Researcher: Which surface of the archaeal ribosomal protein eL30 does this minibinder cover?

Target: MVPKKRSQSAMSSIDTSRKKIKEFDIDTNIKVAYKTGKIIYGKKQVLKELRQNPFKMLIIANNCPKELENQLNYYNSLMKNKLFIYKYKGSSWDLGLACAKPYMISVIGVIDSGDSDLLSLRAN

Starting binder: GEMRRYMREFENDYDDQMDEMRRMMGGEAERMEEFYREMKKQPEEGNYARFFRFMRERFRRLL

A model of the two together, with the target as the first chain:
Amino acid sequence: MVPKKRSQSAMSSIDTSRKKIKEFDIDTNIKVAYKTGKIIYGKKQVLKELRQNPFKMLIIANNCPKELENQLNYYNSLMKNKLFIYKYKGSSWDLGLACAKPYMISVIGVIDSGDSDLLSLRAN
Amino acid sequence: GEMRRYMREFENDYDDQMDEMRRMMGGEAERMEEFYREMKKQPEEGNYARFFRFMRERFRRLL
């Protein structure tokens, strides 16, 4: 008689579910997006284009300057939060590398996600 | 070529790039600025590539 086996399976299921949520590979999806879609890179270009708001979403680096984040949040408030802003867990260095650029990038704008699953981050 | 395009993109945001380097590298940012000035004396594709490689190696050591 071995009822313990069922209890251990239940605990494993819960832990596995948490780990699956963390397995989305954003770096690969950014790569697919710039290869098959259209991405705008950098503070100046993103802020310039926000007047027309062509973006499906923005991605900002974890160390995005506070001034820039405040500006982006201001534009978003004018749009009643229609603009999804995803905070990338890496620095501007890591985001630049993810975009295959040799310099730092604090923000990117996704106009067309292409074949990537980036828009799944919007939860709908 | 490709590195000339990247250098133009970097230069469009030069002040922001240098400010970020100062926040992340401290004193090494001054060496990056000096390297940039020397590189601009001979602005060609290979020297652009060396500049970006030098910057990446410095960041790797600090991060």
């Amino acid at each position: 008689m071995v009822p313990k086996k069922r209890s251990q399976s239940a605990m494993s299921s819960i832990d596995t579910s948490r780990k699956k949520i963390k397995e989305f590979d954003i770096d690969t999806n950014i790569k697919v997006a710039y290869k098959t879609g259209k991405i705008i890179y950098g503070k100046k270009q993103v802020l310039k284009e926000l007047r027309q708001n062509p973006f499906k979403m923005l991605i900002i680096a974890n160390n995005c300057p506070k001034e820039l984040e405040n500006q982006l949040n201001y534009y978003n408030s004018l749009m009643k939060n229609k603009l999804f802003i995803y905070k990338y867990k890496g620095s501007s260095w890591d985001l630049g590398l993810a975009c295959a650029k040799p310099y730092m990038i604090s923000v990117i704008g996704v106009i067309d996600s292409g074949d990537s699953d980036l828009l799944s981050l919007r939860a709908n | 070529g490709e590195m000339r395009r990247y250098m133009r993109e970097f230069e469009n945001d030069y002040d922001d790039q240098m400010d970020e380097m100062r926040r992340m590298m401290g004193g090494e940012a001054e060496r990056m600025e000096e390297f940039y000035r020397e590189m601009k004396k001979q602005p060609e594709e290979g020297n652009y590539a060396r500049f970006f490689r030098f910057m990446r190696e410095r960041f790797r050591r600090l991060l």

Modeller: It covers a patch centred on the target's loop from Ala100 to Ser106, flanked by Ser92 and Trp93 on one side and by Lys43 and Lys44 on another. The binder's first helix makes most of the contacts, and its third helix meets Trp93 and Pro102. All structures and outcomes here are computed predictions, with no experimental measurements behind them.

Researcher: The first trial swaps the binder's last residue, Leu63, to Gln. What happens?

Modeller: It outperforms the starting design in silico and becomes the incumbent. Neither side chain keeps a stable contact with the target, so the interface does not explain the gain.

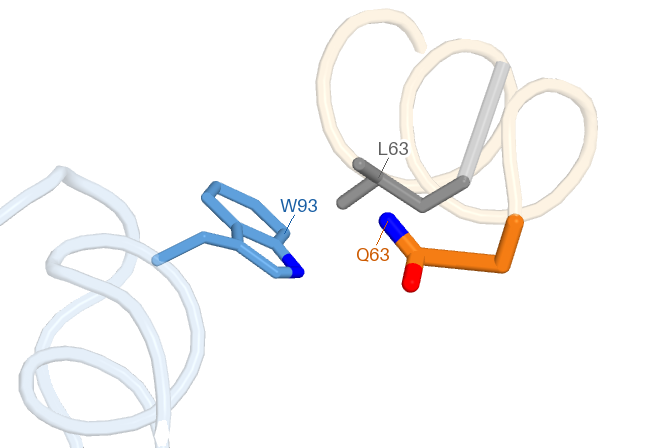
Leu63 to Gln with the target's Trp93, showing the old side chain in gray, the new one in orange and the target in blue. Only one of the repeated predictions is pictured each time, with dashes for its possible hydrogen bonds; the description keeps to bonds found in a majority of the models.

Researcher: What about Glu20 to Met, in the first helix?

Modeller: That scores above the incumbent and is carried forward. Glu20 hydrogen-bonds to the target's Asn63 and Ser92 and rests against Met104. Methionine gives up those bonds and lies against Asn63, Pro65 and Met104, which suggests this spot prefers a flexible nonpolar chain to a charge. The binder's Asp13 also gains hydrogen bonds to the backbone of the target's Lys43 and Lys44, while its Asp16 trades a salt bridge with Lys43 for a hydrogen bond to Ser106.

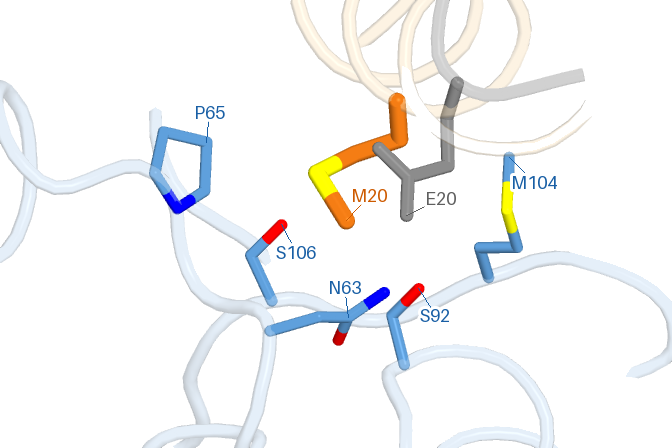
Glu20 to Met, with the target's Asn63, Pro65, Ser92, Met104 and Ser106.

Researcher: And Arg56 to Gln, in the third helix?

Modeller: It scores about level, so the incumbent stays. Both side chains lean on the target's Trp93, and that contact apparently does not need a positive charge.

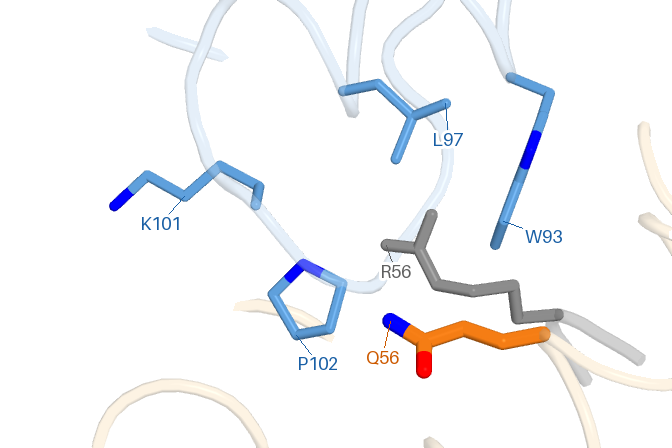
Arg56 to Gln, with the target's Trp93, Leu97, Lys101 and Pro102.

Researcher: How does Met55 to Phe fare next door?

Modeller: It underperforms in silico. Phenylalanine keeps methionine's contact with the target's Trp93 and also reaches Met104. The added contact does not pay, perhaps because a rigid ring fits less easily than a flexible chain.

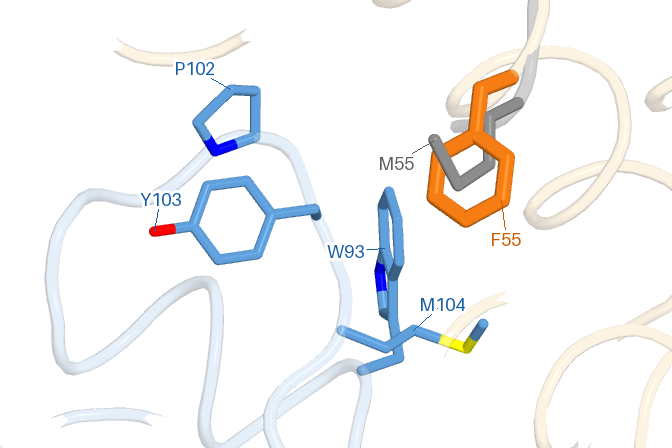
Met55 to Phe, with the target's Trp93, Pro102, Tyr103 and Met104.

Researcher: Back in the first helix, what does Asp13 to Tyr do?

Modeller: It scores far below the incumbent. Aspartate sits against the target's Gly42 and hydrogen-bonds to the backbone of Lys43 and Lys44. With tyrosine, the binder cannot be placed reliably. A bulky ring probably cannot take over such a close approach to the backbone.

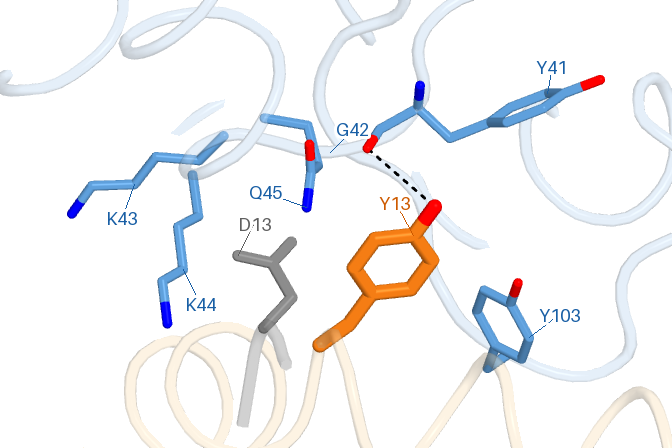
Asp13 to Tyr, with the target's Tyr41 through Gln45 and Tyr103.

Researcher: What if Tyr6 goes to Arg, Asp16 to Tyr and Phe59 to Met?

Modeller: The variant underperforms by a wide margin in silico, and its position on the target is uncertain. In the incumbent, Tyr6 covers the target's Lys101, Pro102 and Tyr103 and hydrogen-bonds to the Ala100 backbone. Asp16 meets Lys43 and Ser106, and Phe59 lies against Trp93. With three contact sites changed together, no single swap can be blamed.

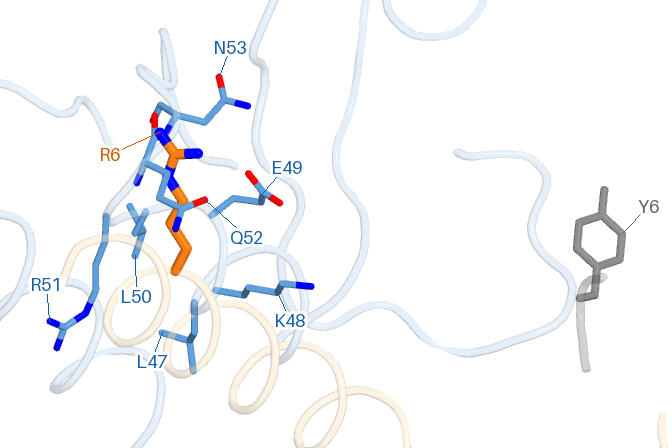
Tyr6 to Arg, with the variant laid onto the earlier design's pose and the target's Leu47 through Asn53 drawn.

Researcher: How does Asp16 to Ser do alone?

Modeller: It scores below the incumbent. Serine still touches the target's Lys43 but loses the hydrogen bond to Ser106. It is probably too short to make that bond, and it offers no negative charge beside the lysine.

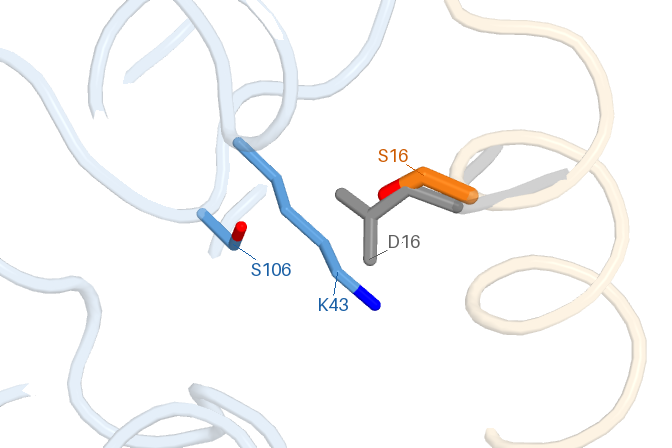
Asp16 to Ser, with the target's Lys43 and Ser106.

Researcher: And Asp16 to Ser together with Phe59 to Val?

Modeller: The pair also underperforms in silico. The bond to the target's Ser106 is again missing, and the binder's Asp13 loses its backbone hydrogen bonds too. Valine keeps the contact with the target's Trp93. Since the serine swap is costly alone, this says little about valine.

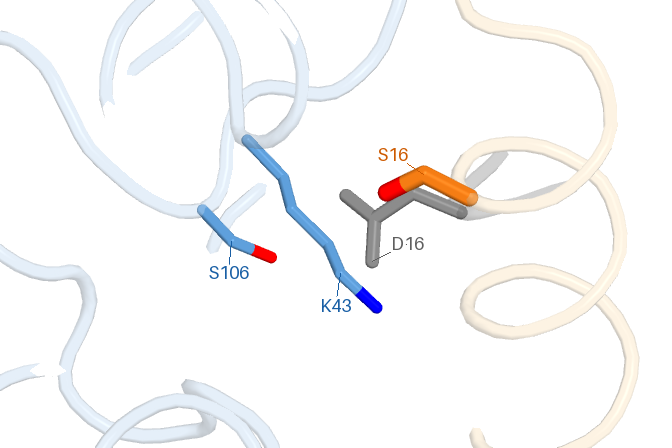
Asp16 to Ser in the paired variant, with the target's Lys43 and Ser106.

Researcher: What comes of Phe35 to Arg, Phe59 to Val and Arg60 to Glu?

Modeller: Together they outperform the incumbent in silico, and all three are kept. Position 35, in the second helix, has no lasting target contact with either side chain. Val59 still meets the target's Trp93, and Glu60 grazes that ring where arginine made no steady contact. The binder's Met20 also reaches the target's Ile105. The credit cannot be divided, but position 59 evidently need not be aromatic.

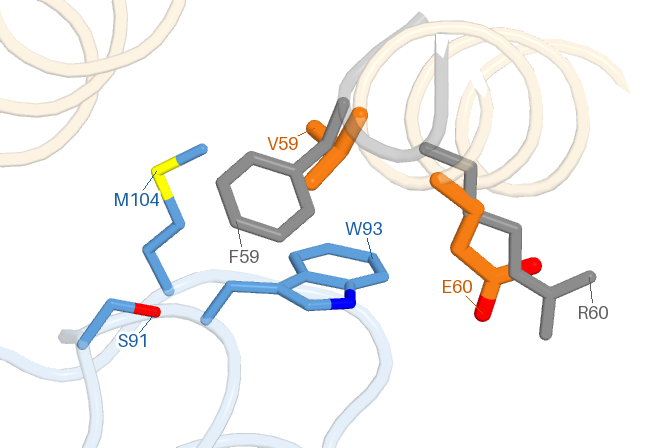
Phe59 to Val and Arg60 to Glu, with the target's Ser91, Trp93 and Met104.

Researcher: What does Asp13 to Asn give?

Modeller: It roughly ties with the incumbent and is not adopted. Asparagine keeps the contact with the target's Gly42 and the backbone bonds to Lys43 and Lys44. It adds a hydrogen bond to Gln45, while the binder's Met20 loses touch with the target's Ile105. Shape and hydrogen bonding seem to matter more here than charge.

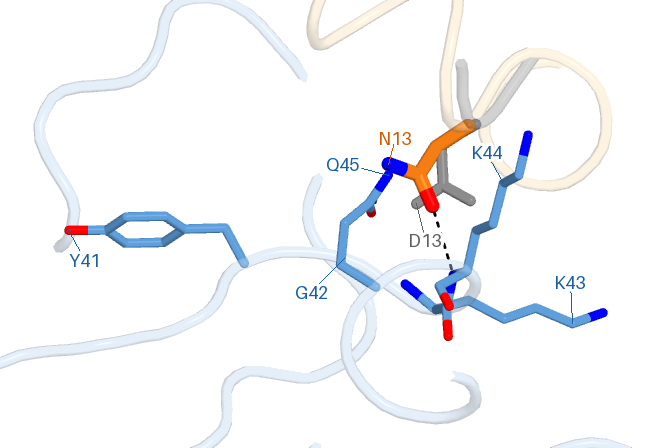
Asp13 to Asn, with the target's Tyr41 through Gln45.

Researcher: How about Met25 to Val with Glu60 to Ile?

Modeller: That scores below the incumbent. Met25, in the first helix, only brushes the target's Met104, and valine loses even that. Ile60 skims Trp93 much as glutamate does. Elsewhere, the binder's Met24 and Met55 come off Trp93, with Met55 turning to Tyr103, and Met20 leaves Ile105. The cost may lie in this rearranged packing, which either swap could cause.

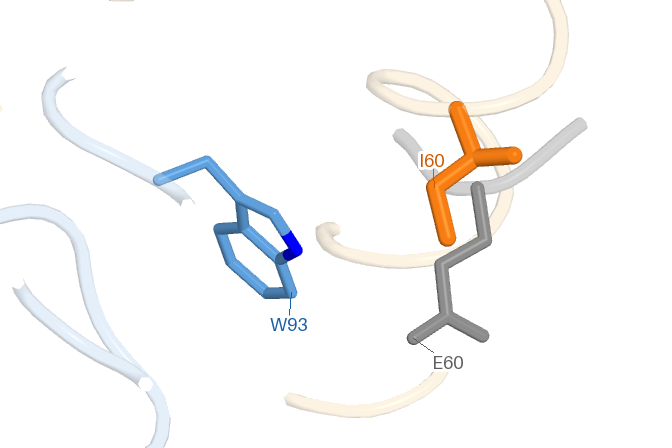
Glu60 to Ile, with the target's Trp93.

Researcher: And Asp13 to Ser with Met32 to Val?

Modeller: In silico, this underperforms heavily. Serine loses aspartate's hold on the target's Gly42, Lys43 and Lys44, while position 32, in the second helix, stays off the interface. The binder's Asp16 trades its bond to Ser106 for a salt bridge with Lys43. Its Met20 leaves the target's Ile105, and Met55 replaces Phe52 against Tyr103. The lost backbone bonds are a plausible cause, though valine could also disturb the binder's fold.

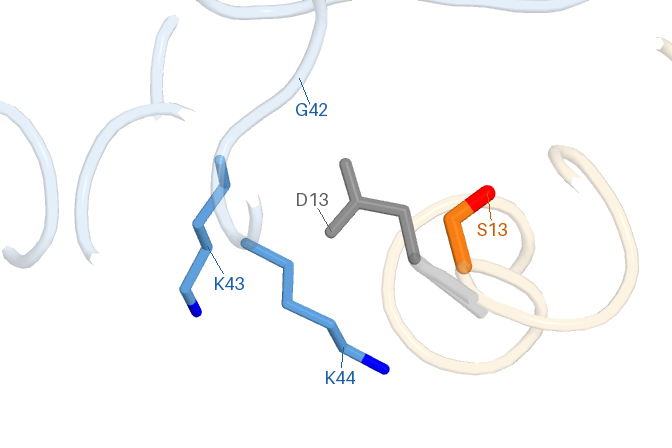
Asp13 to Ser, with the target's Gly42, Lys43 and Lys44.

Researcher: What happens with Tyr6 to His, Asn12 to Asp and Asp13 to Asn?

Modeller: The variant scores well below the incumbent. Histidine keeps the target's Lys101 and Pro102 but no longer reaches Tyr103. Position 12 only grazes Lys44 and Gln45 either way, and Asn13 bonds as it does alone. The binder's Met24 loses the target's Trp93 and Met104, and Met20 loses Ile105, although Met55 gains Tyr103. Because Asn13 alone is neutral, suspicion falls on the other two swaps or on the combination.

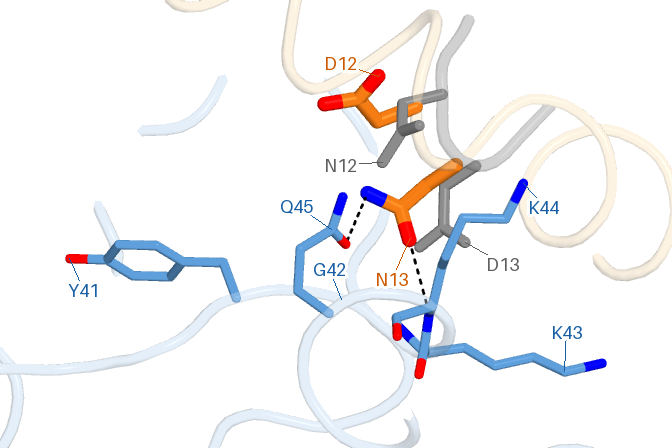
Asp13 to Asn and Asn12 to Asp, with the target's Tyr41 through Gln45.

Researcher: What does Met24 to Gln do, in the first helix?

Modeller: It underperforms sharply in silico. Methionine lies against both the target's Trp93 and Met104. Glutamine gives up both for a hydrogen bond to Ser92, and the binder's Met20 loses its contact with Ile105. The side chains are similar in length, so the likely problem is a polar amide on a hydrophobic patch.

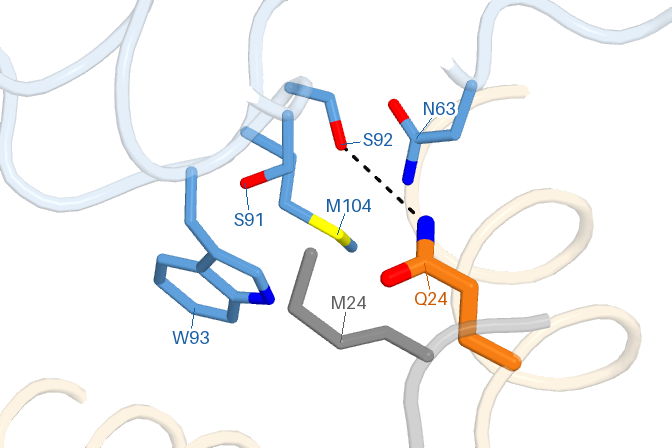
Met24 to Gln, with the target's Asn63, Ser91, Ser92, Trp93 and Met104.

Researcher: And Arg23 to Ile with Val59 to Ile?

Modeller: This pair scores above the incumbent and replaces it. Ile23, in the first helix, keeps arginine's contact with the target's Pro65, and a nonpolar side chain plausibly suits that ring. Ile59, a carbon larger than valine, reaches Met104 as well as Trp93. The binder's Asp15 gains a salt bridge with the target's Lys43, and Met55 shifts from Trp93 to Tyr103. Either swap, or both, may supply the gain.

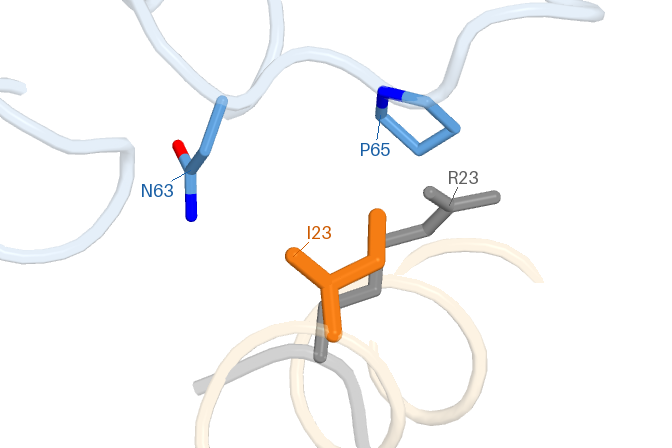
Arg23 to Ile, with the target's Asn63 and Pro65.

Researcher: What about Tyr6 to Ile, Asp16 to Glu and Phe52 to Ala?

Modeller: That scores far below the incumbent, and no dependable binding arrangement emerges. The swaps remove the Tyr6 and Phe52 rings, which both cover the target's Pro102 and Tyr103, and lengthen the side chain that bonds to Ser106. Lost aromatic packing is a reasonable suspect, but the effects cannot be separated.

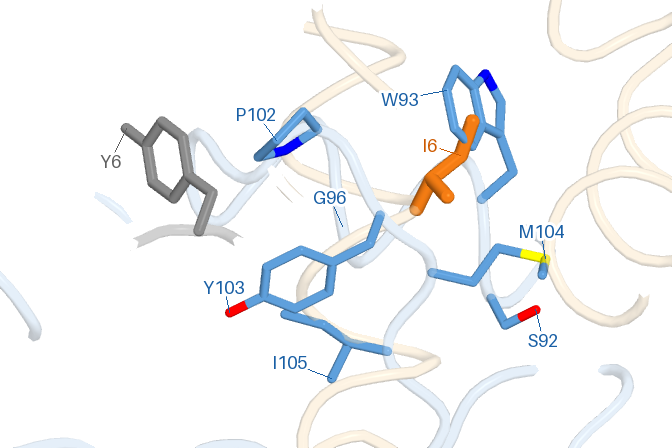
Tyr6 to Ile, with the variant laid onto the earlier design's pose and the target's Ser92, Trp93, Gly96 and Pro102 through Ile105 drawn.

Researcher: Which design is best overall?

Modeller: It is the one carrying Glu20 to Met, Arg23 to Ile, Phe35 to Arg, Phe59 to Ile, Arg60 to Glu and Leu63 to Gln. It far outperforms the start in silico, and its interface is predicted with confidence.

Final binder: GEMRRYMREFENDYDDQMDMMRIMMGGEAERMEERYREMKKQPEEGNYARFFRFMRERIERLQ

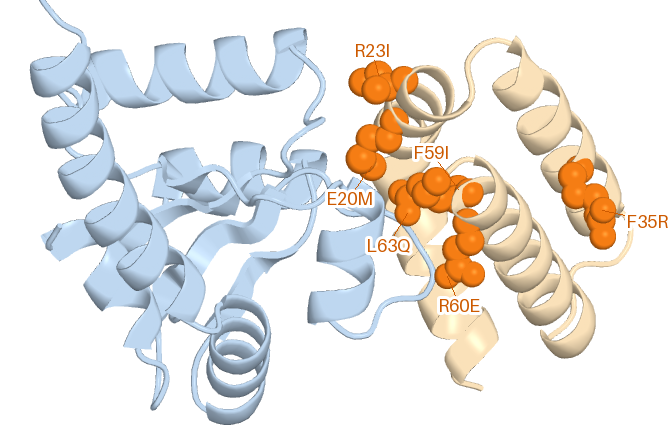
The whole final complex, with the target in pale blue, the binder in pale orange and the side chains that differ from the start as orange spheres.

Researcher: So what does this target want from a binder?

Modeller: The predictions favor nonpolar cover for the target's Pro65, Trp93 and Met104, supplied by the binder's Met20, Ile23, Met24 and Ile59. They favor a compact hydrogen-bonding residue, Asp or Asn, at binder position 13 for the backbone of Lys43 and Lys44, and Asp at 16 for Ser106. The best design also keeps Tyr6 and Phe52 over the target's Pro102 and Tyr103, though neither is swapped alone. Its Glu9 pairs with the target's Lys101, and its Gln17 bonds to the Met104 backbone.

The predictions disfavor Tyr at binder position 13, Ser at 16, Gln at 24 and Phe at 55. An extra contact or hydrogen bond is no guarantee of a predicted gain, especially when it displaces hydrophobic packing.